# Mutating a minibinder against Dps

The target was Dps, a ferritin-like DNA-binding protein that protects cells from oxidative damage.

Target sequence: MNELLIEKLKAYHATNFAFYLKAHFFHWNVEGPNFPQYHEFLGELYEEVFGAVDDIAEHIRALQAYAPGSLSRFSALSIIPDQIDPVSSFEIFPILMADNTKIMWMIADLDKMANDAGEIGLSNFLQARHEQHRKHQWKLRSTAAASL

Starting binder, 94 residues: NNNDADIDESTPEGRKKKAKNKRLRALRIILFKLYMKKGGLELDQIPTRYKMLDLGKEDEENLRALAKIEAKKQIVEAQMAIVKQMIRAVEALP

The site was mostly helical. At one end, target F90, P94, M97, A144 and L148 offered a hydrophobic surface, bordered by E91. Farther along lay target K102 and W105, then L4, K8 and D109. Helix 1 of the binder ran across this whole stretch, while helix 2 reached target F90 and E91.

All structures and effects described here came from computational prediction, not measurement. Each mutant was built from and compared with the reference, meaning the best design up to that point.

## 1. R28L, E42D and L43I

This combination was worth a look because it severely impaired predicted binding. In the reference, binder R28 lay against target F90, binder E42 formed a salt bridge with target K102, and binder L43 sat among target T101, K102 and W105. The mutant could not be placed reliably on the target, so its contacts were unknown and no single mutation could be blamed. The starting design remained the reference.

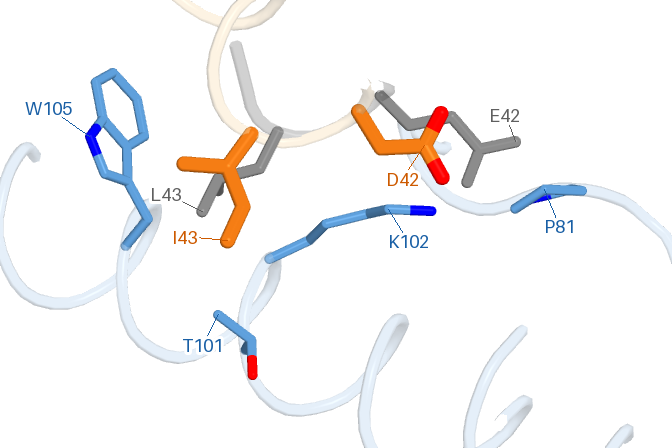
L43I and E42D overlaid on the reference pose, with old side chains gray, new ones orange, and target P81, T101, K102 and W105 blue. The close-ups each come from a single predicted structure, whose polar contacts are dashed; only those that persist from model to model count as bonds in the text.

## 2. K72A

The predicted binding call for K72A was no change. Neither lysine nor alanine at this helix 2 position kept any steady contact with the target, so removing the charge presumably took nothing from the interface. The mutation was not kept.

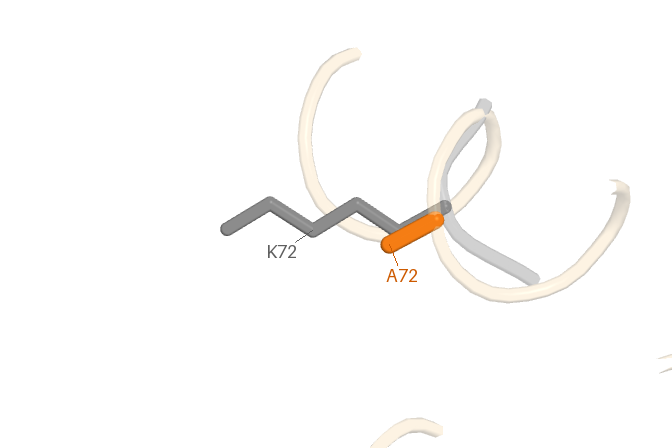
K72A, with no target residue close enough to draw.

## 3. M86K

Modelled against the target, M86K gave essentially unchanged affinity. It replaced a hydrophobic side chain on helix 2 with a charged one, but neither engaged the target consistently. The reference stood.

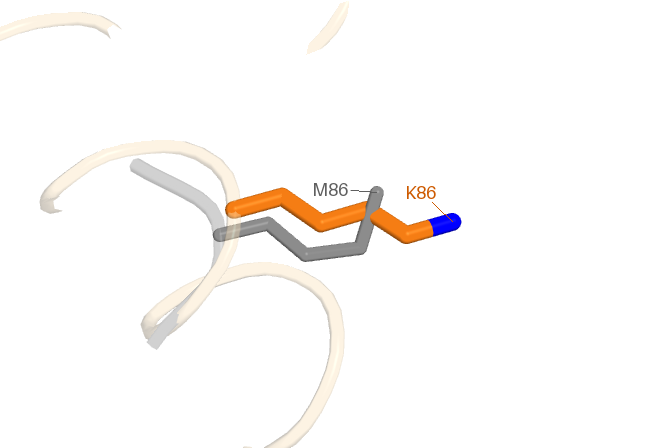
M86K, with no target residue in drawing range.

## 4. I69L, M86K and I87Y

Once these three helix 2 mutations were introduced, the design became a tighter binder in the prediction. Binder positions 69 and 86 had no steady target contact before or after. Binder Y87 rested on target F90, as isoleucine had, and binder R28 gained a hydrogen bond to the backbone of target L148.

An aromatic ring is a plausible partner for phenylalanine, and the new hydrogen bond may have helped, but this mutant isolated neither effect. All three mutations passed into the new reference.

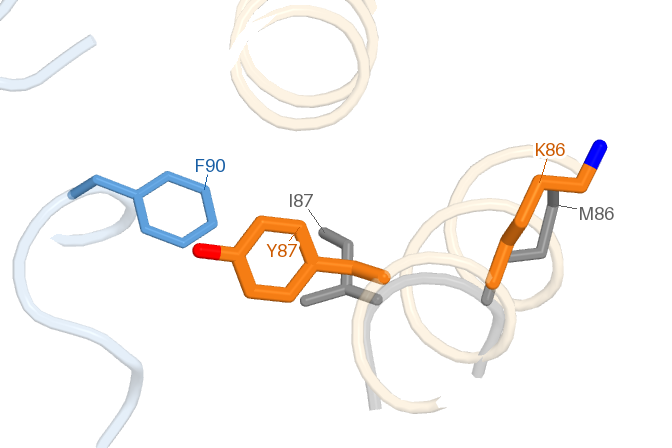
I87Y and M86K, shown with target F90.

## 5. P47K

The P47K mutant was predicted to bind more strongly. Both proline and lysine lay against target W105, and the only other difference was that binder L43 lost contact with target T101, so the contacts did not explain the gain. Proline restricts the backbone and lacks an amide hydrogen, and replacing it may have let this part of helix 1 settle better. P47K was carried forward in the reference.

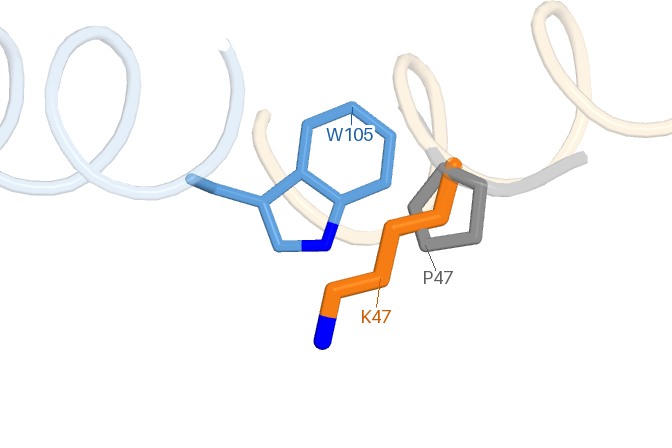
P47K beside target W105.

## 6. E42D

E42D was of interest because it left predicted binding about where it was. Aspartate is one methylene shorter than glutamate, yet it preserved both the packing and the salt bridge with target K102. Binder R25 lost its contact with target L148 at no evident cost. E42D alone therefore seemed an unlikely explanation for mutant 1. The reference kept E42.

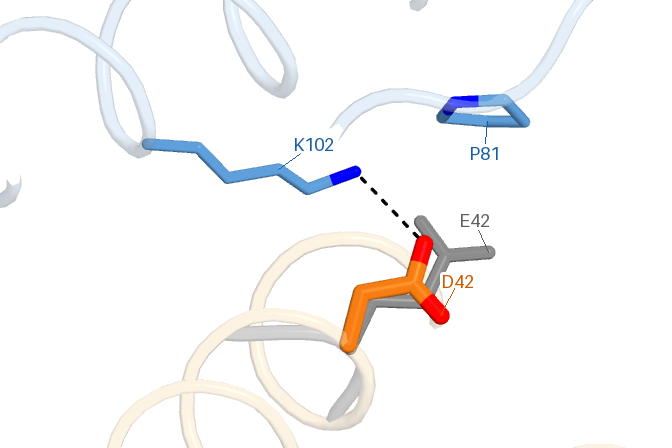
E42D with target P81 and K102.

## 7. K17Q

For K17Q, the computed verdict was no change in binding. This helix 1 position had no lasting target contact as either lysine or glutamine. Binder R25 again came away from target L148, suggesting that this contact was dispensable. The mutation was set aside.

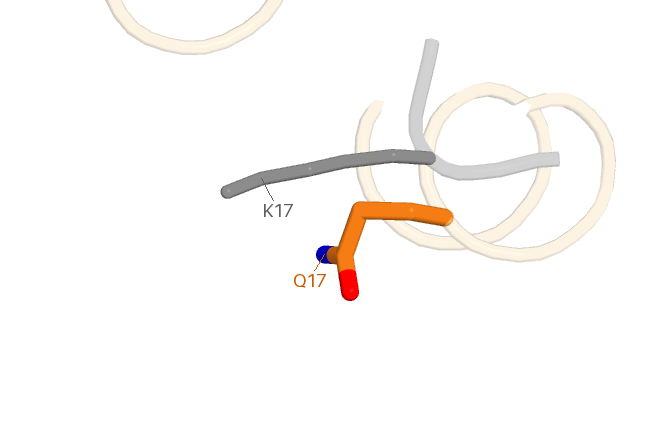
K17Q, with no target residue near enough to show.

## 8. Y87I

Assessed against the target, the reversion Y87I showed no real change in predicted affinity. Isoleucine still met target F90, while binder R28 lost both its packing against target L148 and its hydrogen bond to that backbone. Neither the aromatic ring nor the hydrogen bond appeared necessary in this background, which weakened both explanations for mutant 4. The reference retained Y87.

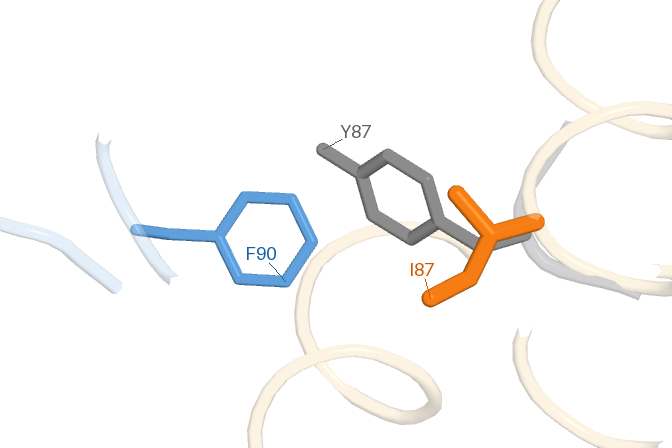
Y87I next to target F90.

## 9. K47Y

With K47Y in place, the modelled binder was neither tighter nor weaker. Tyrosine leaned on target W105 as lysine had. Since an uncharged ring served as well as a flexible cation, the benefit of P47K seemed more likely to come from losing proline than from adding charge. K47 stayed.

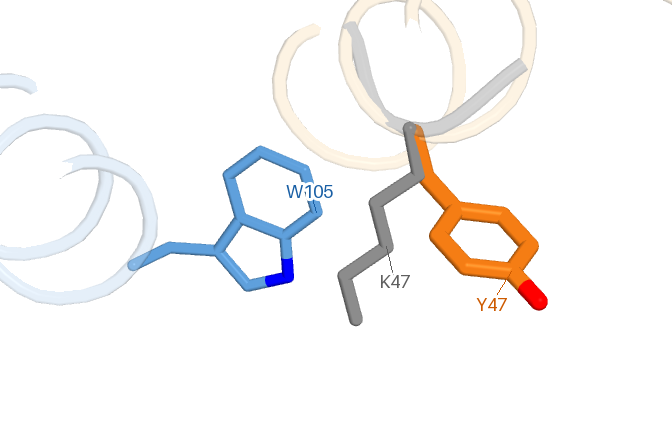
K47Y alongside target W105.

## 10. Y35A, G39K and D54N

This mutant was expected to bind less strongly. Binder Y35 had hydrogen-bonded to target E91 and covered E91, P94 and I95, whereas alanine only grazed P94. The new binder K39 reached target A98, which glycine had scarcely touched, and D54N turned a salt bridge with target K8 into a hydrogen bond while removing a like charge near target D109. Binder L31, F32 and L43 also lost contact with target E91, A144 and K102, respectively.

Loss of the tyrosine's broad surface was a plausible cause, though it was not tested alone. None of the mutations was kept.

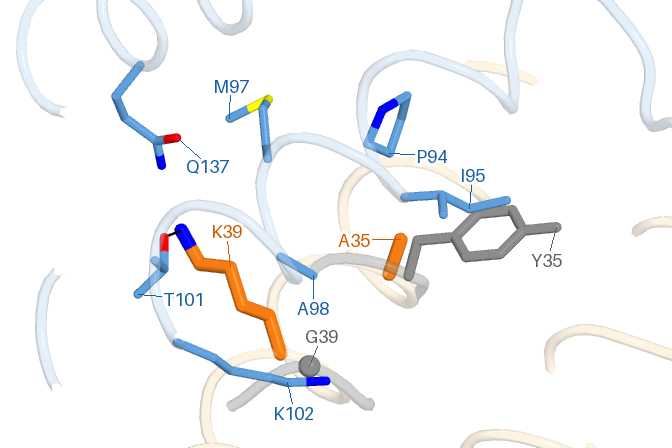
Y35A and G39K with target residues including P94, I95, A98 and K102.

## 11. E42A

E42A deserved attention because it did not move predicted binding. Alanine gave up the salt bridge with target K102 and made only glancing contact there. Salt bridges near solvent often contribute little, since both charges must shed some water to pair, and that would fit the similar results for glutamate, aspartate and alanine. The reference was unchanged.

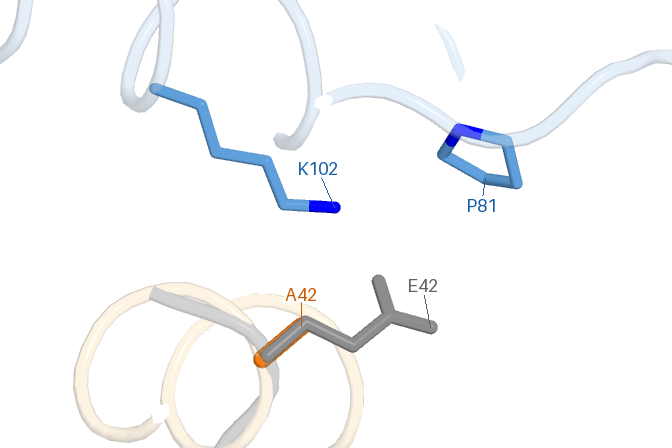
E42A with target P81 and K102.

## 12. R28Y, Y35R and L43M

The predicted binding call for this trio was a large loss. Binder Y28 kept contact with target F90 and L148, added S147, and hydrogen-bonded to the backbone of A144 instead of L148. Binder R35 retained the tyrosine's packing partners and formed a salt bridge with target E91, while binder M43 still met target K102 and W105.

Binder I29 and F32, however, lost contact with target L148 and A144, respectively. Helix 1 may have sat less snugly, but the contacts did not account for so large a drop. The mutant was discarded.

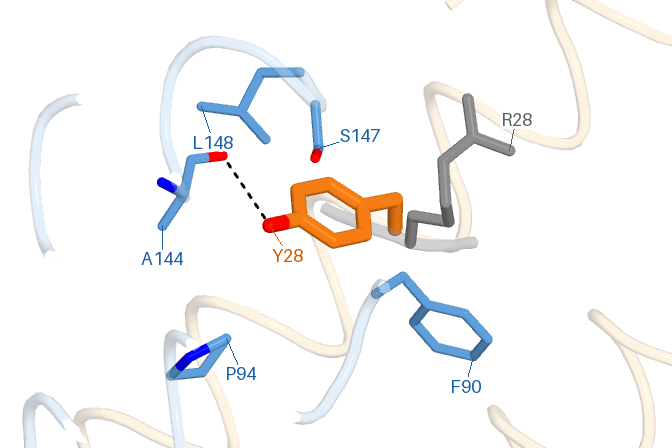
R28Y among target F90, P94, A144, S147 and L148.

## 13. L31K, L43I and K47L

Modelled against the target, this mutant showed a steep loss in affinity. No trustworthy pose emerged to show what became of the contacts of binder L31 with target F90 and E91, or of binder L43 and K47 around target W105.

Lysine at position 31 would put a charge beside a hydrophobic ring, and isoleucine, which branches nearer the backbone than leucine, might fit poorly at position 43. L43I had also appeared in mutant 1, making it a suspect without isolating it. The reference stood.

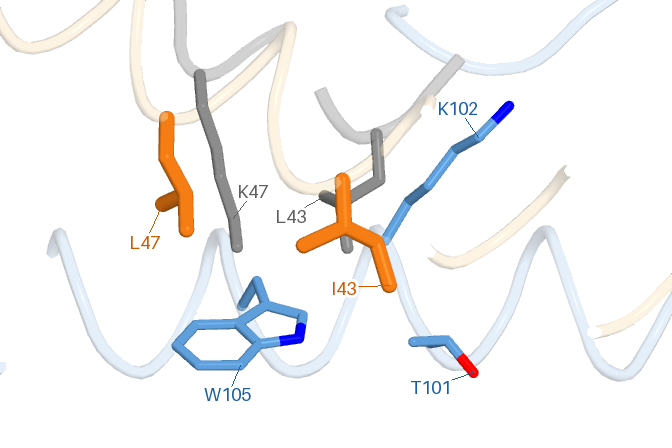
L43I and K47L with target T101, K102 and W105.

## 14. E42S, Y50F and Y87H

Once these mutations were introduced, the design became a far weaker binder by prediction, and its placement was uncertain. In the reference, binder Y50 lay against target K8, W105 and D109, a partly charged setting that may suit the hydroxyl that phenylalanine lacks. E42S removed the acidic partner of target K102, although alanine had done so harmlessly, and Y87H offered target F90 a smaller, more polar ring. The cause remained unresolved, and nothing was carried forward.

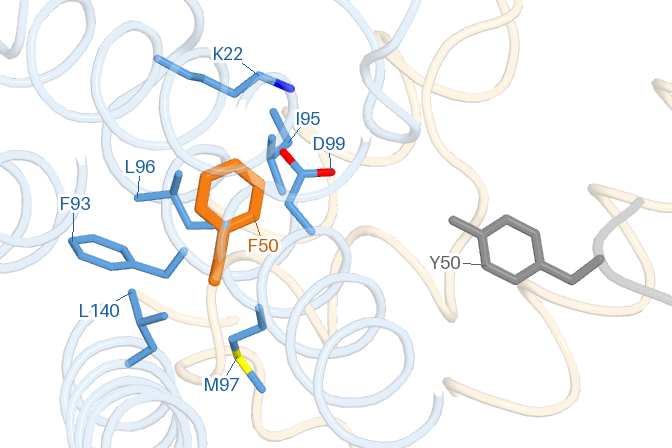
Y50F overlaid on the reference pose, with target residues including K22, F93, I95, M97 and D99.

## 15. E60D, L69I and Y87I

The prediction was that this mutant bound about as strongly as the reference. Binder positions 60 and 69 made no steady target contact in either form. Binder I87 stayed on target F90, and binder R28 again let go of target L148.

Two of the changes from mutant 4 had now been undone without clear cost, and the third, M86K, had been neutral alone. That earlier gain thus could not be assigned to one residue. The reference was retained.

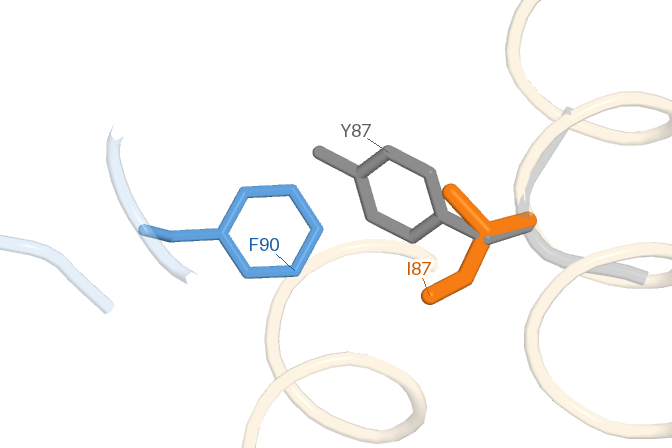
Y87I shown with target F90.

## 16. R25L, F32I and G39D

This set merited a look because it impaired predicted binding. Binder F32 had spanned target P94, M97, A144 and L148, but the smaller isoleucine reached only F90 and P94. Binder M36 also came off target P94 and M97, and binder L25 merely brushed target L148, where arginine had packed.

Binder D39 gained packing against target A98 and a salt bridge with K102. Lost hydrophobic packing probably outweighed that new pairing, though the mutations were not separated. All three were dropped.

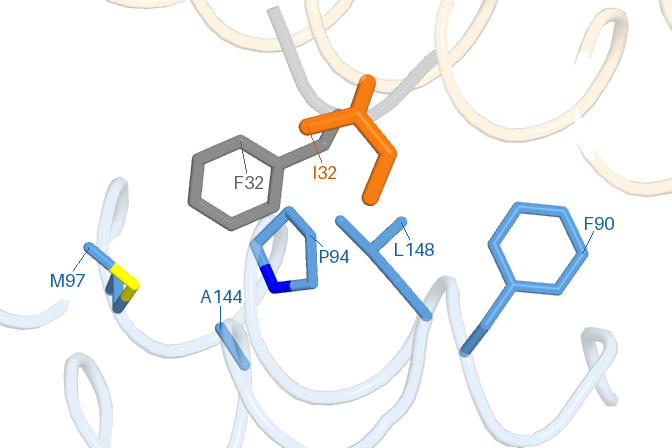
F32I with target F90, P94, M97, A144 and L148.

## 17. K47R

The computed call for K47R was no change in binding. Arginine rested against target W105, as lysine and tyrosine had, consistent with a position that accepted several large side chains. The reference kept lysine.

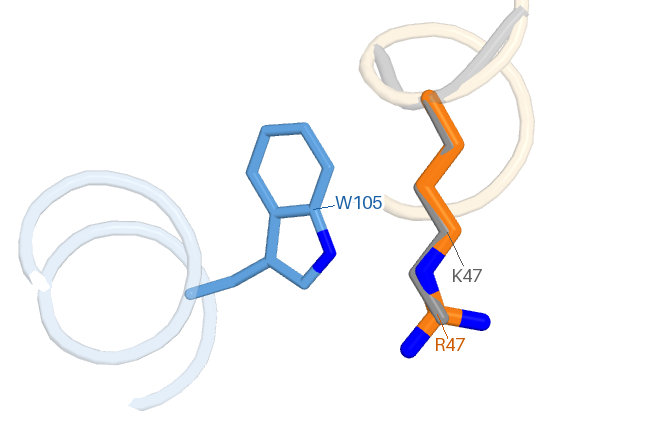
K47R beside target W105.

## 18. R25T, E42S and K47L

Evaluated against the target, this mutant suffered a large loss in predicted affinity. Binder R25, E42 and K47 had contacted target L148, K102 and W105, respectively, but the mutant's pose was too uncertain to interpret. E42S and K47L had each appeared in another severe loss, yet neither was tested alone. Serine and threonine favor helices less than the residues they replaced, so a less stable helix 1 was one possibility. The mutations were not adopted.

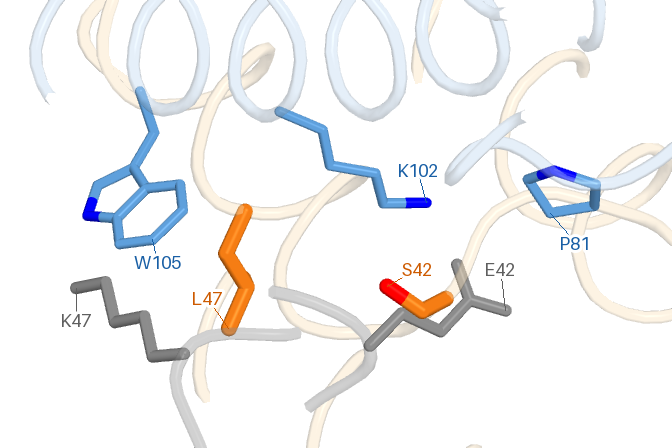
K47L and E42S overlaid on the reference pose, with target P81, K102 and W105.

## The final design and what the target favored

The best design was mutant 5, carrying P47K, I69L, M86K and I87Y. It was predicted to bind far better than the start, with a confidently modelled interface.

Final sequence: NNNDADIDESTPEGRKKKAKNKRLRALRIILFKLYMKKGGLELDQIKTRYKMLDLGKEDEENLRALAKLEAKKQIVEAQMAIVKQKYRAVEALP

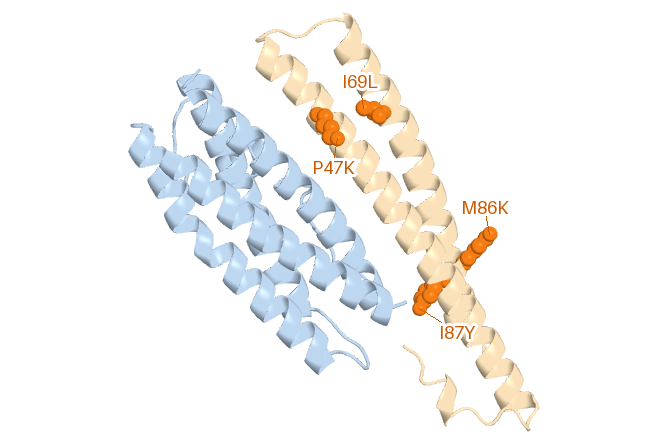
The final complex, with the target pale blue, the binder pale orange and side chains that differ from the start as orange spheres.

The predictions favored a broad hydrophobic face along binder helix 1. Binder L31, F32, Y35 and M36 covered the patch around target F90, P94 and M97, with binder R28 and I29 at target L148. Binder L43, I46 and Y50 gathered around target W105, and binder L53 met target L4 and K8. The safest choices were aromatic rings at 32, 35 and 50 and leucines at 31 and 43. Every mutant that altered one of these fared worse, though always in combination with other mutations.

The clearest single lesson was to avoid proline at binder position 47, where lysine, arginine and tyrosine served about equally and leucine remained doubtful. Binder position 87 accepted isoleucine or tyrosine against target F90. Binder E42, D54 and K84 complemented target K102, K8 and E91, but the charge at 42 was dispensable. New salt bridges did not rescue mutants that lost packing, so the predictions favored preserving the hydrophobic fit over adding charge pairs.